Variants of a minibinder against a bacterial HIT family protein

The target is a bacterial HIT family protein with this sequence: MTKISGDNPSDCLFCQWVAQGKAVAECGTVAAFNDGFPVTPGHLLIVPKRHVADGLALSQQEIRDSEELIRRLVGQIREDDPGVTGFNIGINIGRSAGQTVMHAHIHLIPRRDGDTDDPKGGVRGVIQGKRGY

The starting binder has this sequence: RRSFLEEFFAVMRNPEITAELKRLAAANGGEVEGSSFESGEDRFQLAARYDPDADLYTLEIAIEPRNR

Predicted structure:
Amino acid sequence: MTKISGDNPSDCLFCQWVAQGKAVAECGTVAAFNDGFPVTPGHLLIVPKRHVADGLALSQQEIRDSEELIRRLVGQIREDDPGVTGFNIGINIGRSAGQTVMHAHIHLIPRRDGDTDDPKGGVRGVIQGKRGY
Amino acid sequence: RRSFLEEFFAVMRNPEITAELKRLAAANGGEVEGSSFESGEDRFQLAARYDPDADLYTLEIAIEPRNR
């Protein structure tokens, strides 16, 4: 009966994904999922298993587990796709305007030569072109 | 072993650095050089950026051969 907008884990997409076993990898307090609207092939979301909305509220353990998982995924992606020359990690920090899922997540975006016109600004251009962020 | 995410969060929590990133973004691109690390045959170079259009801080990782 209570209306919930991001306050209830059962109404949260990422909490549902954790419970449904949709993670492609996990490490301790965090799990990784394929992004539904990938910016580049292999775009992943690293998501705490705990229901927490703000990236600045990630615990120290969640940050450590996220880094361990990212390091593992970077190695796996590089092995599987030798064309990957770098990665972008995107996080909205502080109060995130326009956030549609109230659950913290870290974007891990593989980069390849030629996937943007401006290598130094590539994340901005690619992300903005996909979703209007 | 250095924690690049803890360094990234330290950057984002420091108002002097975020003010500088915003100033640089207004002029020319908004980047603060981060740490680096090596894994296997590669060196990973890190930088933090502020994108004022998206109000988004990102961490960029460039990969280079370690012995180059």
């Amino acid at each position: 009966m209570t209306k919930i907008s991001g306050d209830n884990p059962s109404d949260c997409l990422f909490c549902q994904w954790v419970a449904q076993g949709k993670a492609v990898a996990e490490c301790g307090t965090v799990a990784a999922f394929n992004d539904g609207f990938p910016v580049t092939p292999g775009h992943l979301l690293i998501v705490p298993k705990r229901h927490v909305a703000d990236g600045l509220a990630l615990s120290q353990q969640e940050i450590r587990d996220s880094e361990e998982l990212i390091r593992r995924l970077v190695g796996q992606i590089r092995e599987d796709d030798p064309g990957v020359t770098g990665f972008n990690i995107g996080i909205n920090i502080g109060r995130s305007a326009g956030q549609t899922v109230m659950h913290a997540h870290i974007h891990l975006i593989p980069r390849r030569d030629g996937d943007t016109d401006d290598p130094k600004g590539g994340v901005r251009g690619v992300i903005q072109g996909k979703r209007g962020y | 072993r250095r924690s690049f995410l803890e360094e990234f969060f330290a950057v984002m929590r420091n108002p002097e650095i975020t003010a500088e990133l915003k100033r640089l973004a207004a002029a020319n691109g908004g980047e603060v050089e981060g740490s680096s690390f090596e894994s296997g045959e590669d060196r990973f170079q890190l930088a933090a950026r502020y994108d004022p259009d998206a109000d988004l801080y990102t961490l960029e990782i460039a990969i280079e051969p370690r012995n180059r």

Every structure and binding outcome here comes from a computed prediction, not a measurement.

1. Does R49→Y leave the predicted affinity of the starting binder intact? Yes, it is essentially unchanged. On the binder's second strand, R49 sits near the target's R124, another positive charge. Tyrosine removes that pairing and rests against R124, while binder F9 and L59 gain contacts with target I93 and I91. This looks favorable but brings no clear benefit, so the starting design remains the parent, the best design so far and the basis of the next variant.

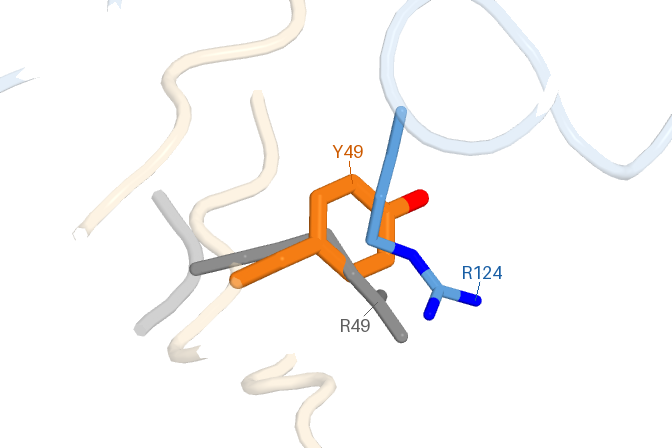
R49→Y beside target R124, with the old binder laid onto the new pose, the old side chain gray, the new one orange and the target blue. In every panel, a dashed line is a polar contact in that particular model; some don't hold up in repeat predictions, and the text doesn't count them.

2. Would the F9→Y variant be predicted to bind more weakly than the parent, or more strongly? Probably neither. In the binder's first helix, either ring lies against the target's L56, L58, I63 and I91. This hydrophobic patch seems to tolerate the added hydroxyl without rewarding it, and F9 stays.

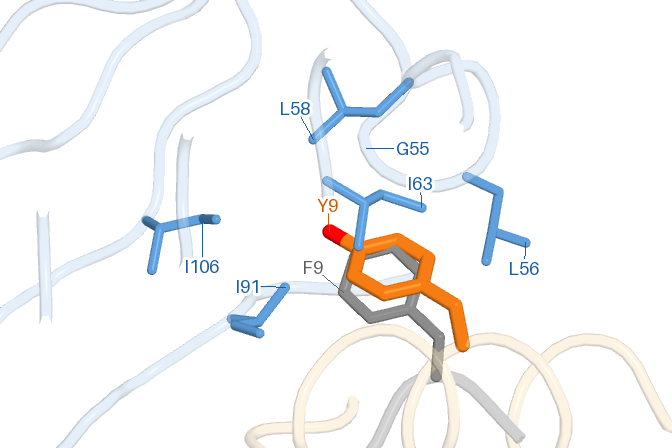
F9→Y among target L56, L58, I63 and I91.

3. Would you expect R2→F to destabilise the binder–target complex? No, its predicted stability stays about the same. This binder loop residue hydrogen-bonds to target R71 through its backbone, which phenylalanine also does, so the side chain probably matters little. The parent keeps R2.

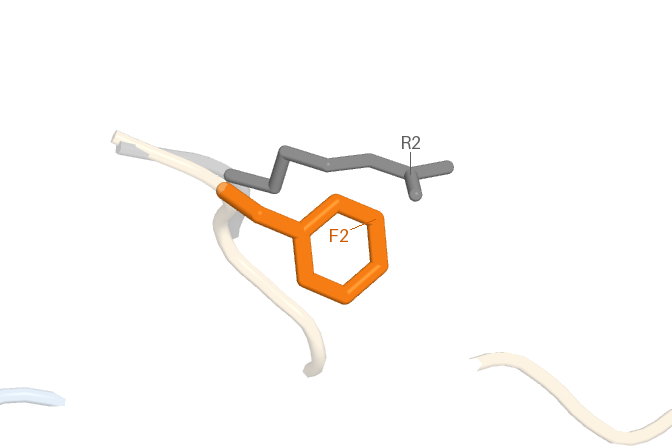
R2→F, with no target residue close enough to be drawn.

4. Does F4→L/E6→D preserve the modelled affinity? No, it drops, and the variant cannot be placed reliably on the target. In the parent's first helix, F4 nestles against target E67, R71 and I89, whereas E6 only grazes the surface. Losing the large ring is the likelier cause, though the two changes are not separated. Neither is kept.

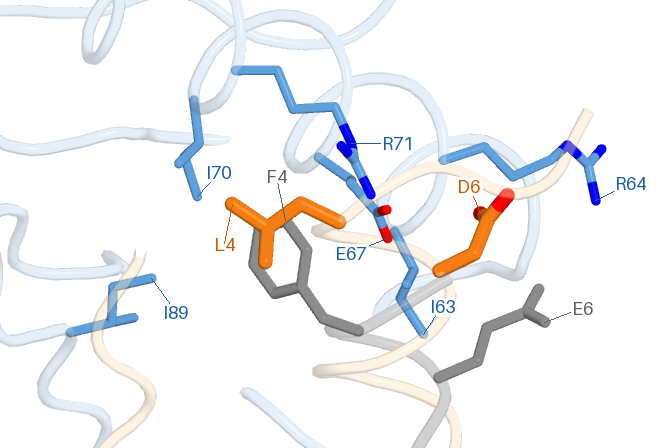
F4→L/E6→D laid onto the parent's pose, near target I63, R64, E67, R71 and I89.

5. Would F4→H/R13→L weaken or strengthen predicted binding? Weaken it, most likely, and again there is no trustworthy bound arrangement. Both changes fall in the binder's first helix. Histidine offers a smaller, more polar ring to target I89, and leucine cannot reproduce the hydrogen bond from binder R13 to the backbone of target L56. Either could be responsible, and the parent stands.

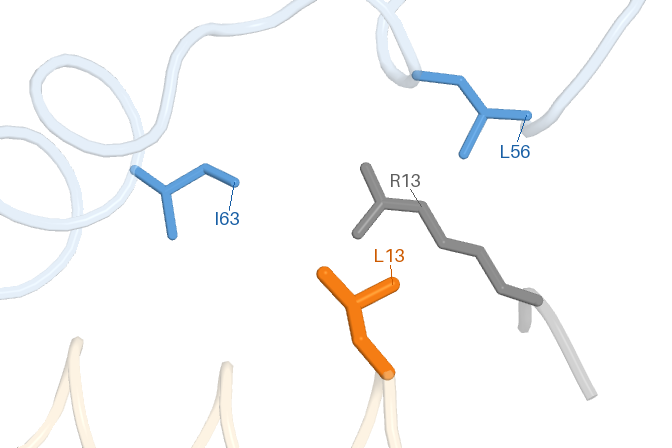
R13→L near target L56 and I63, with the variant laid onto the parent's pose.

6. Should S39→E/R49→F be expected to destabilise the complex? No, the complex is predicted to be more stable, and this variant becomes the parent. On the binder's first strand, S39 has no lasting partner, but glutamate forms a salt bridge with target R71. Binder F49 lies against target R124 in place of a like charge. Elsewhere, binder E6, F9 and L59 gain contacts and F8 loses its contact with target I91. Since tyrosine at position 49 makes little difference alone, the salt bridge may matter more, but neither change is tested separately.

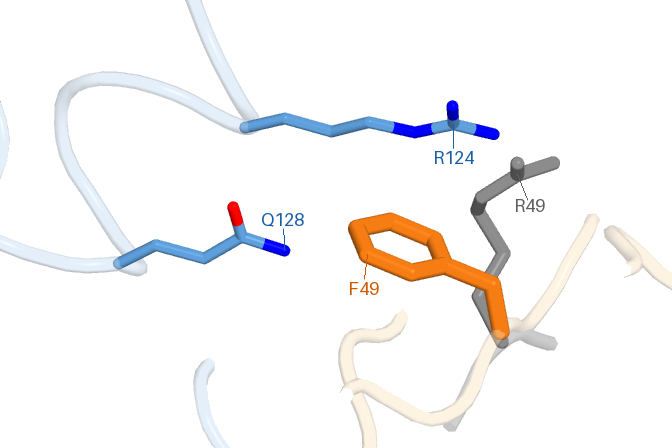
R49→F near target R124 and Q128, with the old binder laid onto the new pose.

7. Does E64→Q leave the computed affinity intact? Yes, it holds steady. E64, on the binder's third strand, only brushes target T85, and glutamine finds no consistent partner, so the charge seems dispensable. A hydrogen bond appears between the backbone of binder A54 and target S96 without evident benefit. The change is not kept.

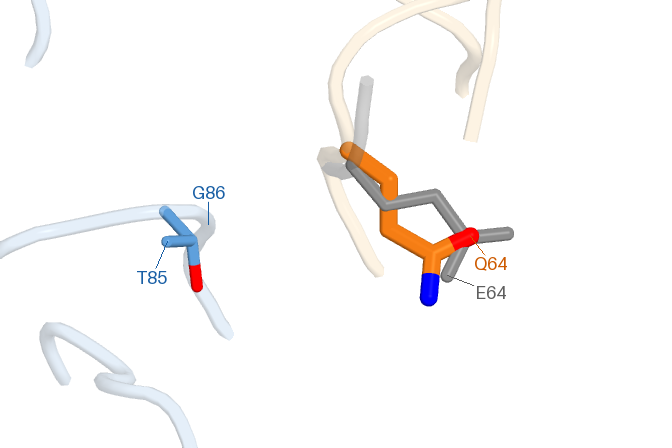
E64→Q beside target T85 and G86.

8. Is N14→D/E64→R predicted to bind less tightly than the parent, or more? Probably neither; they are roughly equal. Binder loop position 14 has no steady contact as either residue, and R64 skims target T85 just as glutamate does. Both sites appear peripheral. Binder E60 and I61 lose contact with target R124 and I89 at no clear cost, and the parent is unchanged.

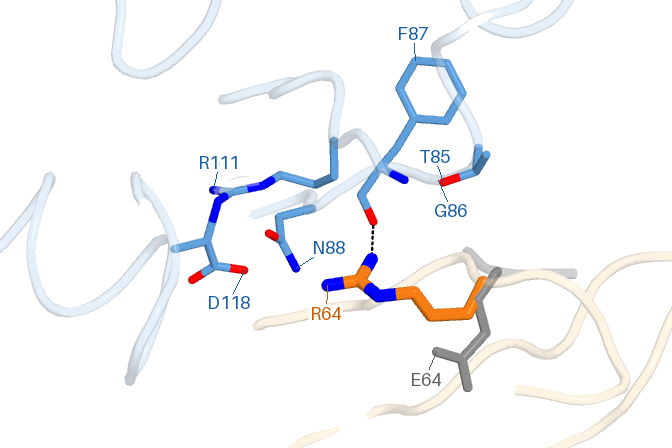
E64→R near target T85, F87, N88, R111 and D118.

9. Would you expect L5→W/L59→I to destabilise the complex? Yes, predicted stability falls, and both changes are dropped. In the binder's first helix, L5 fits against target S66 and E67. Tryptophan reaches target E67, I70 and I89, but binder positions 4 and 5 lose their backbone hydrogen bonds to E67, and binder F4 comes away from target E67 and R71. The bulky ring may be displacing the start of the helix. On the binder's third strand, I59 keeps the backbone pairing with target I91 but shifts its side-chain contact to I93, and could share the blame.

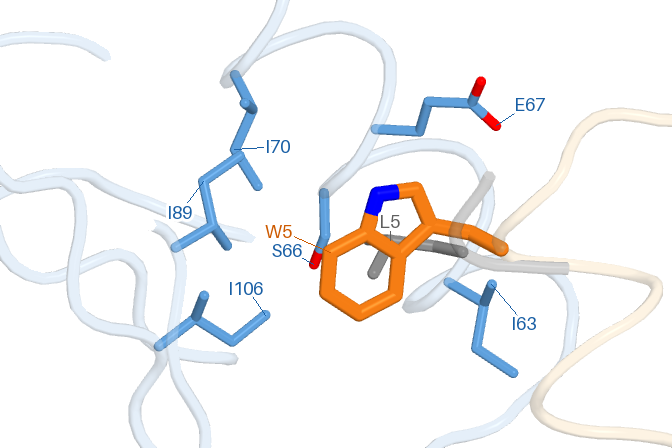
L5→W among target I63, S66, E67, I70 and I89.

10. Does Y57→L leave predicted affinity where it is? No, it actually increases, and L57 joins the parent. Either residue pairs the backbone of the binder's third strand with target I93. The differences appear in the binder's first helix, where F8, F9 and M12 gain contacts with target G90, I106 and L56, while E6 and F9 give up others. The smaller leucine may let that helix settle better on the hydrophobic surface.

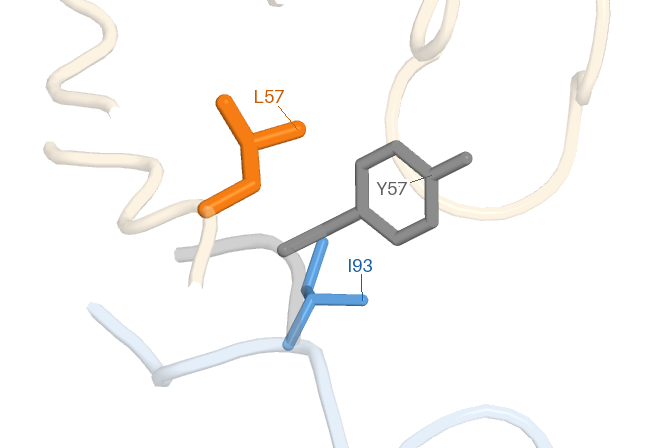
Y57→L beside target I93.

11. Would E39→D/L57→P make modelled binding weaker or stronger? Weaker, most likely, so neither change is kept. Binder D39 still forms the salt bridge with target R71. Proline, however, lacks an amide hydrogen and fits strands poorly, and the backbone bond from position 57 to target I93 disappears. Binder F8 and M12 lose contacts too. This points to the proline, without ruling out a cost from the shorter acid.

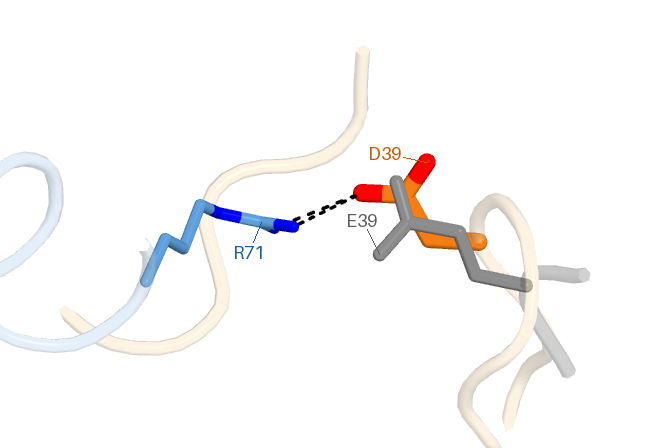
E39→D beside target R71.

12. Is A47→Y likely to destabilise the complex? No, it is predicted to stabilise it and is carried forward. Alanine on the binder's second strand makes no lasting contact, whereas tyrosine reaches target K120, whose long aliphatic stem suits an aromatic ring. That lysine also switches its salt bridge from binder E33 to E31. Other contacts come and go, but covering the lysine is a plausible source of the gain.

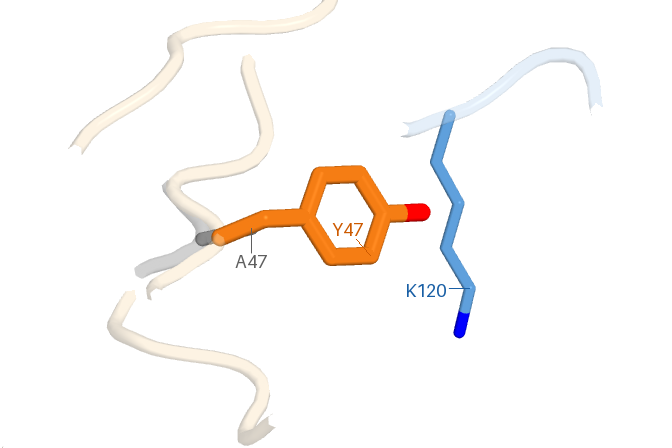
A47→Y beside target K120.

13. Does M12→A/E64→R leave the computed affinity unchanged? No, it rises, and both changes enter the parent. In the binder's first helix, M12 presses on target L56, I91 and I93, which alanine hardly reaches. Binder R64 only skirts target T85, P119 and K120. Meanwhile binder F8 regains target G90, and binder L57 and T58 hydrogen-bond to target I93 and N92, although binder F4 and E60 lose contacts. Less bulk at position 12 may let the third strand sit closer. That fits the neutral result of variant 8, which includes E64→R, but alanine is not tested alone.

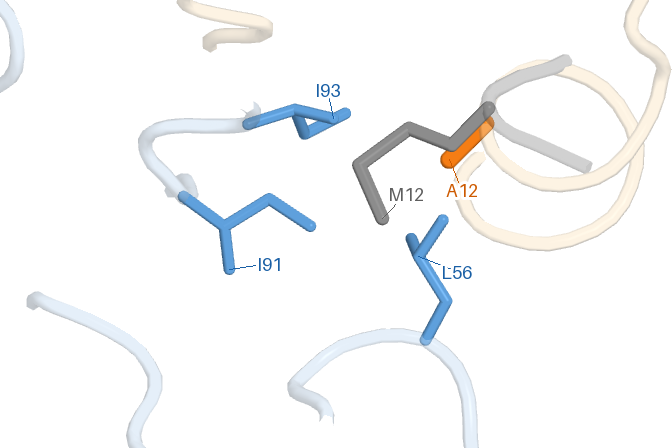
M12→A facing target L56, I91 and I93.

14. Would F8→M/S35→P be expected to bind more weakly than the parent, or more strongly? Probably about equally. Methionine in the binder's first helix covers target G90 and I91 as phenylalanine does, suggesting that a flexible hydrophobic side chain can stand in for the ring. Position 35, on the binder's first strand, has no regular partner either way. Neither change is kept.

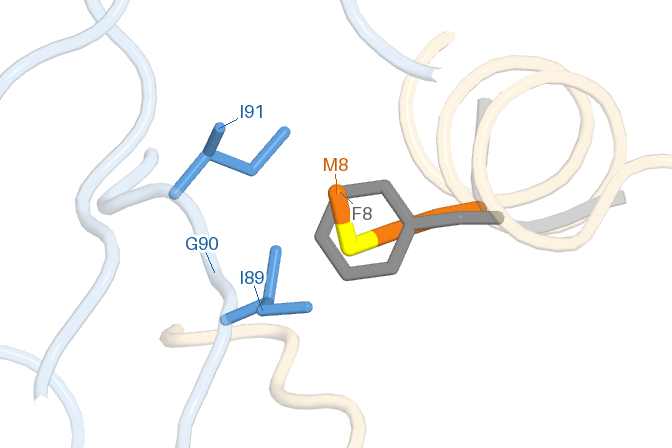
F8→M beside target I89, G90 and I91.

15. Would you expect L59→R to destabilise the complex? Yes, the modelled complex is less stable. Binder L59 pairs its backbone with target I91 and rests its side chain on I93. Arginine does neither, and its neighbours L57 and T58 lose their hydrogen bonds to target I93 and N92. A charge on this hydrophobic surface probably disrupts the strand pairing, and new contacts elsewhere do not compensate. L59 stays.

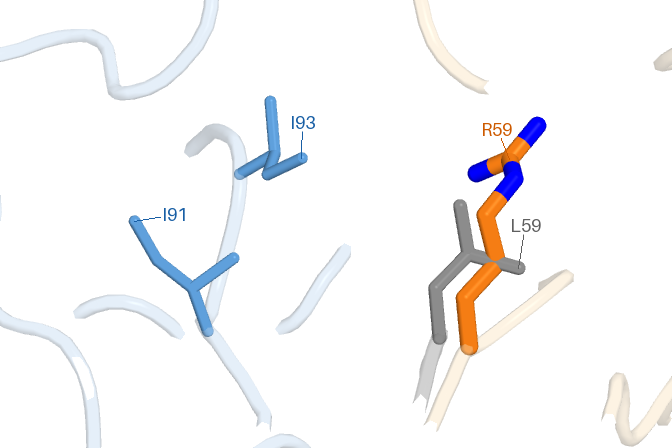
L59→R near target I91 and I93.

16. Does F49→V keep predicted affinity intact? No, it drops. The binder's F49 spans target K120, G121 and R124, while valine reaches only R124. Binder T58 also loses touch with target R124, and binder E60 loses its hydrogen bond to the backbone of target G121. A broad ring seems to support this whole cluster, and the parent retains it.

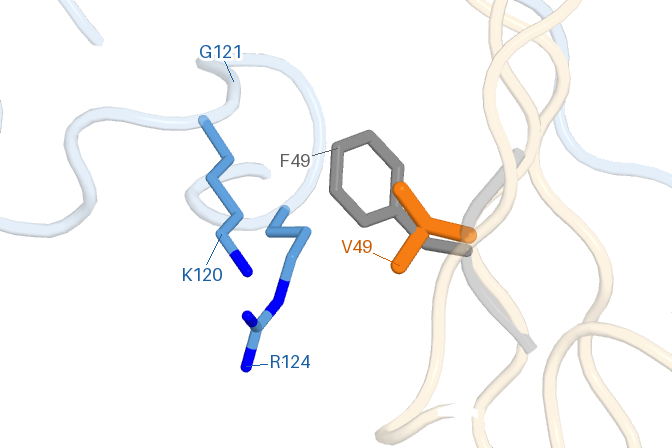
F49→V beside target K120, G121 and R124.

17. Would A12→I weaken or strengthen computed binding? Weaken it, most likely. Isoleucine restores contact with target L56 and I93, and binder E60 and R64 gain hydrogen bonds, so the contacts alone do not explain the result. Since the design with methionine here also trails the one with alanine, crowding is a reasonable guess. A12 stays.

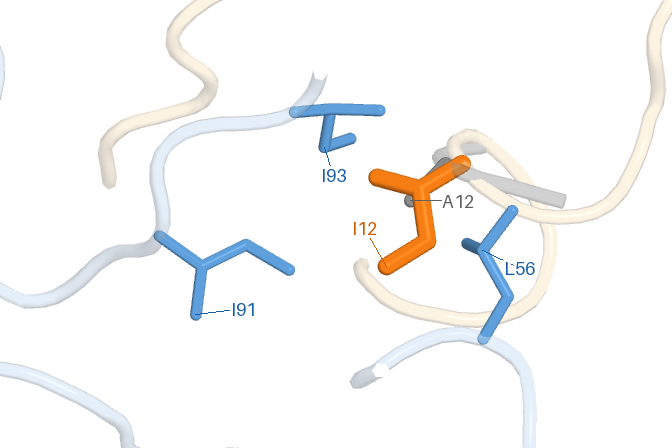
A12→I facing target L56, I91 and I93.

18. Should E6→H be expected to destabilise the complex? No, predicted stability is much the same. In the binder's first helix, E6 hydrogen-bonds to target Q60 and forms a salt bridge with target R64. Histidine keeps the hydrogen bond and exchanges the bridge for contact with target I63 and R64, apparently an even trade. The parent keeps E6.

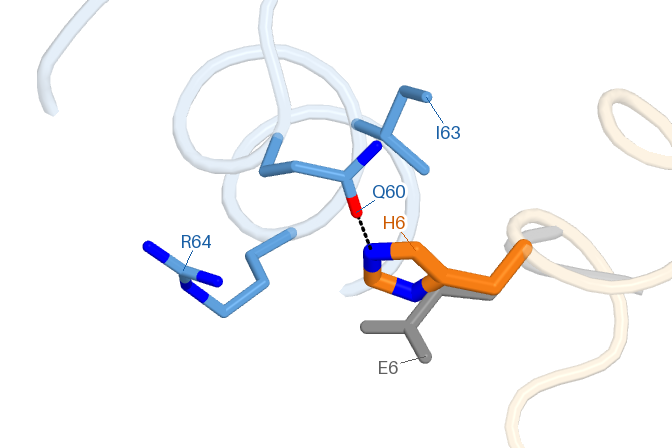
E6→H near target Q60, I63 and R64.

19. Does R1→Q leave the modelled affinity intact? Yes, it is about the same. The binder's first residue lies against target R71 despite their like charges. Glutamine gives up both the repulsion and the contact, so the effects may cancel, or the chain end may simply matter little. The change is not kept.

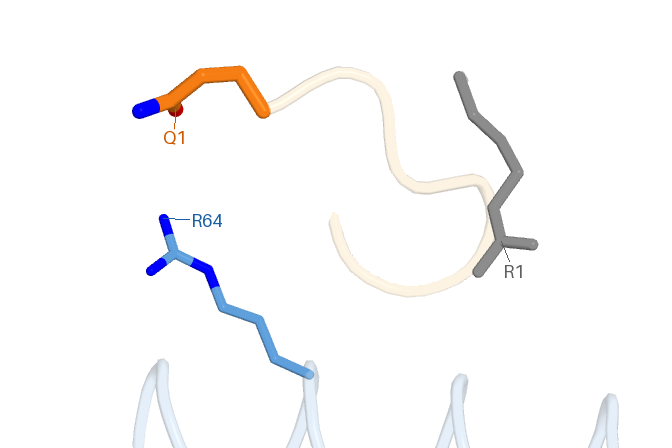
R1→Q near target R64, with the old binder laid onto the new pose.

The best design overall is variant 13, which carries M12→A/S39→E/A47→Y/R49→F/Y57→L/E64→R. Its predicted binding is far better than the starting design's, and its interface is modelled with confidence. Its sequence is: RRSFLEEFFAVARNPEITAELKRLAAANGGEVEGSSFEEGEDRFQLYAFYDPDADLLTLEIAIRPRNR

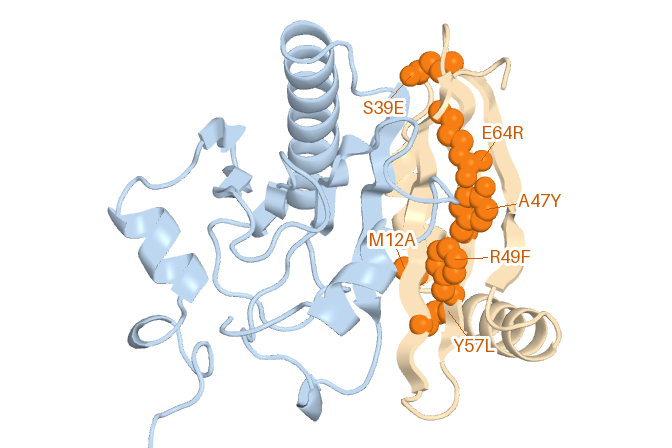
The whole final complex, with the target pale blue, the binder pale orange and the side chains that differ from the start as orange spheres.

The predictions favor a binder that lays a strand along the target's F87 to I93. Binder L57, L59, I61 and I63 pair their backbones with target I93, I91, I89 and F87, and medium-sized hydrophobic side chains suit this row, with leucine preferred to tyrosine at 57. Avoid arginine at 59 and, probably, proline at 57.

Beside that strand, they favor a helix with a carefully sized hydrophobic face. Binder F4 and L5 sit around target E67, F8 covers target G90 and I91, F9 meets target L58, I63 and I106, and R13 hydrogen-bonds to the target backbone at L56 and L58. Methionine at binder position 8 and tyrosine at 9 are tolerated, while 12 does best small. Variants replacing F4, L5 or R13 all fare worse, though each carries a second change.

Around this core, the predictions favor aromatic rings at binder positions 47 and 49 against target K120 and R124, rather than small side chains. The best design also sets binder E31, E39 and D42 against target K120, R71 and R78, though the individual worth of these salt bridges is untested. Binder positions 1, 2, 6, 14, 35 and 64 accept the changes tried and appear to offer the most freedom.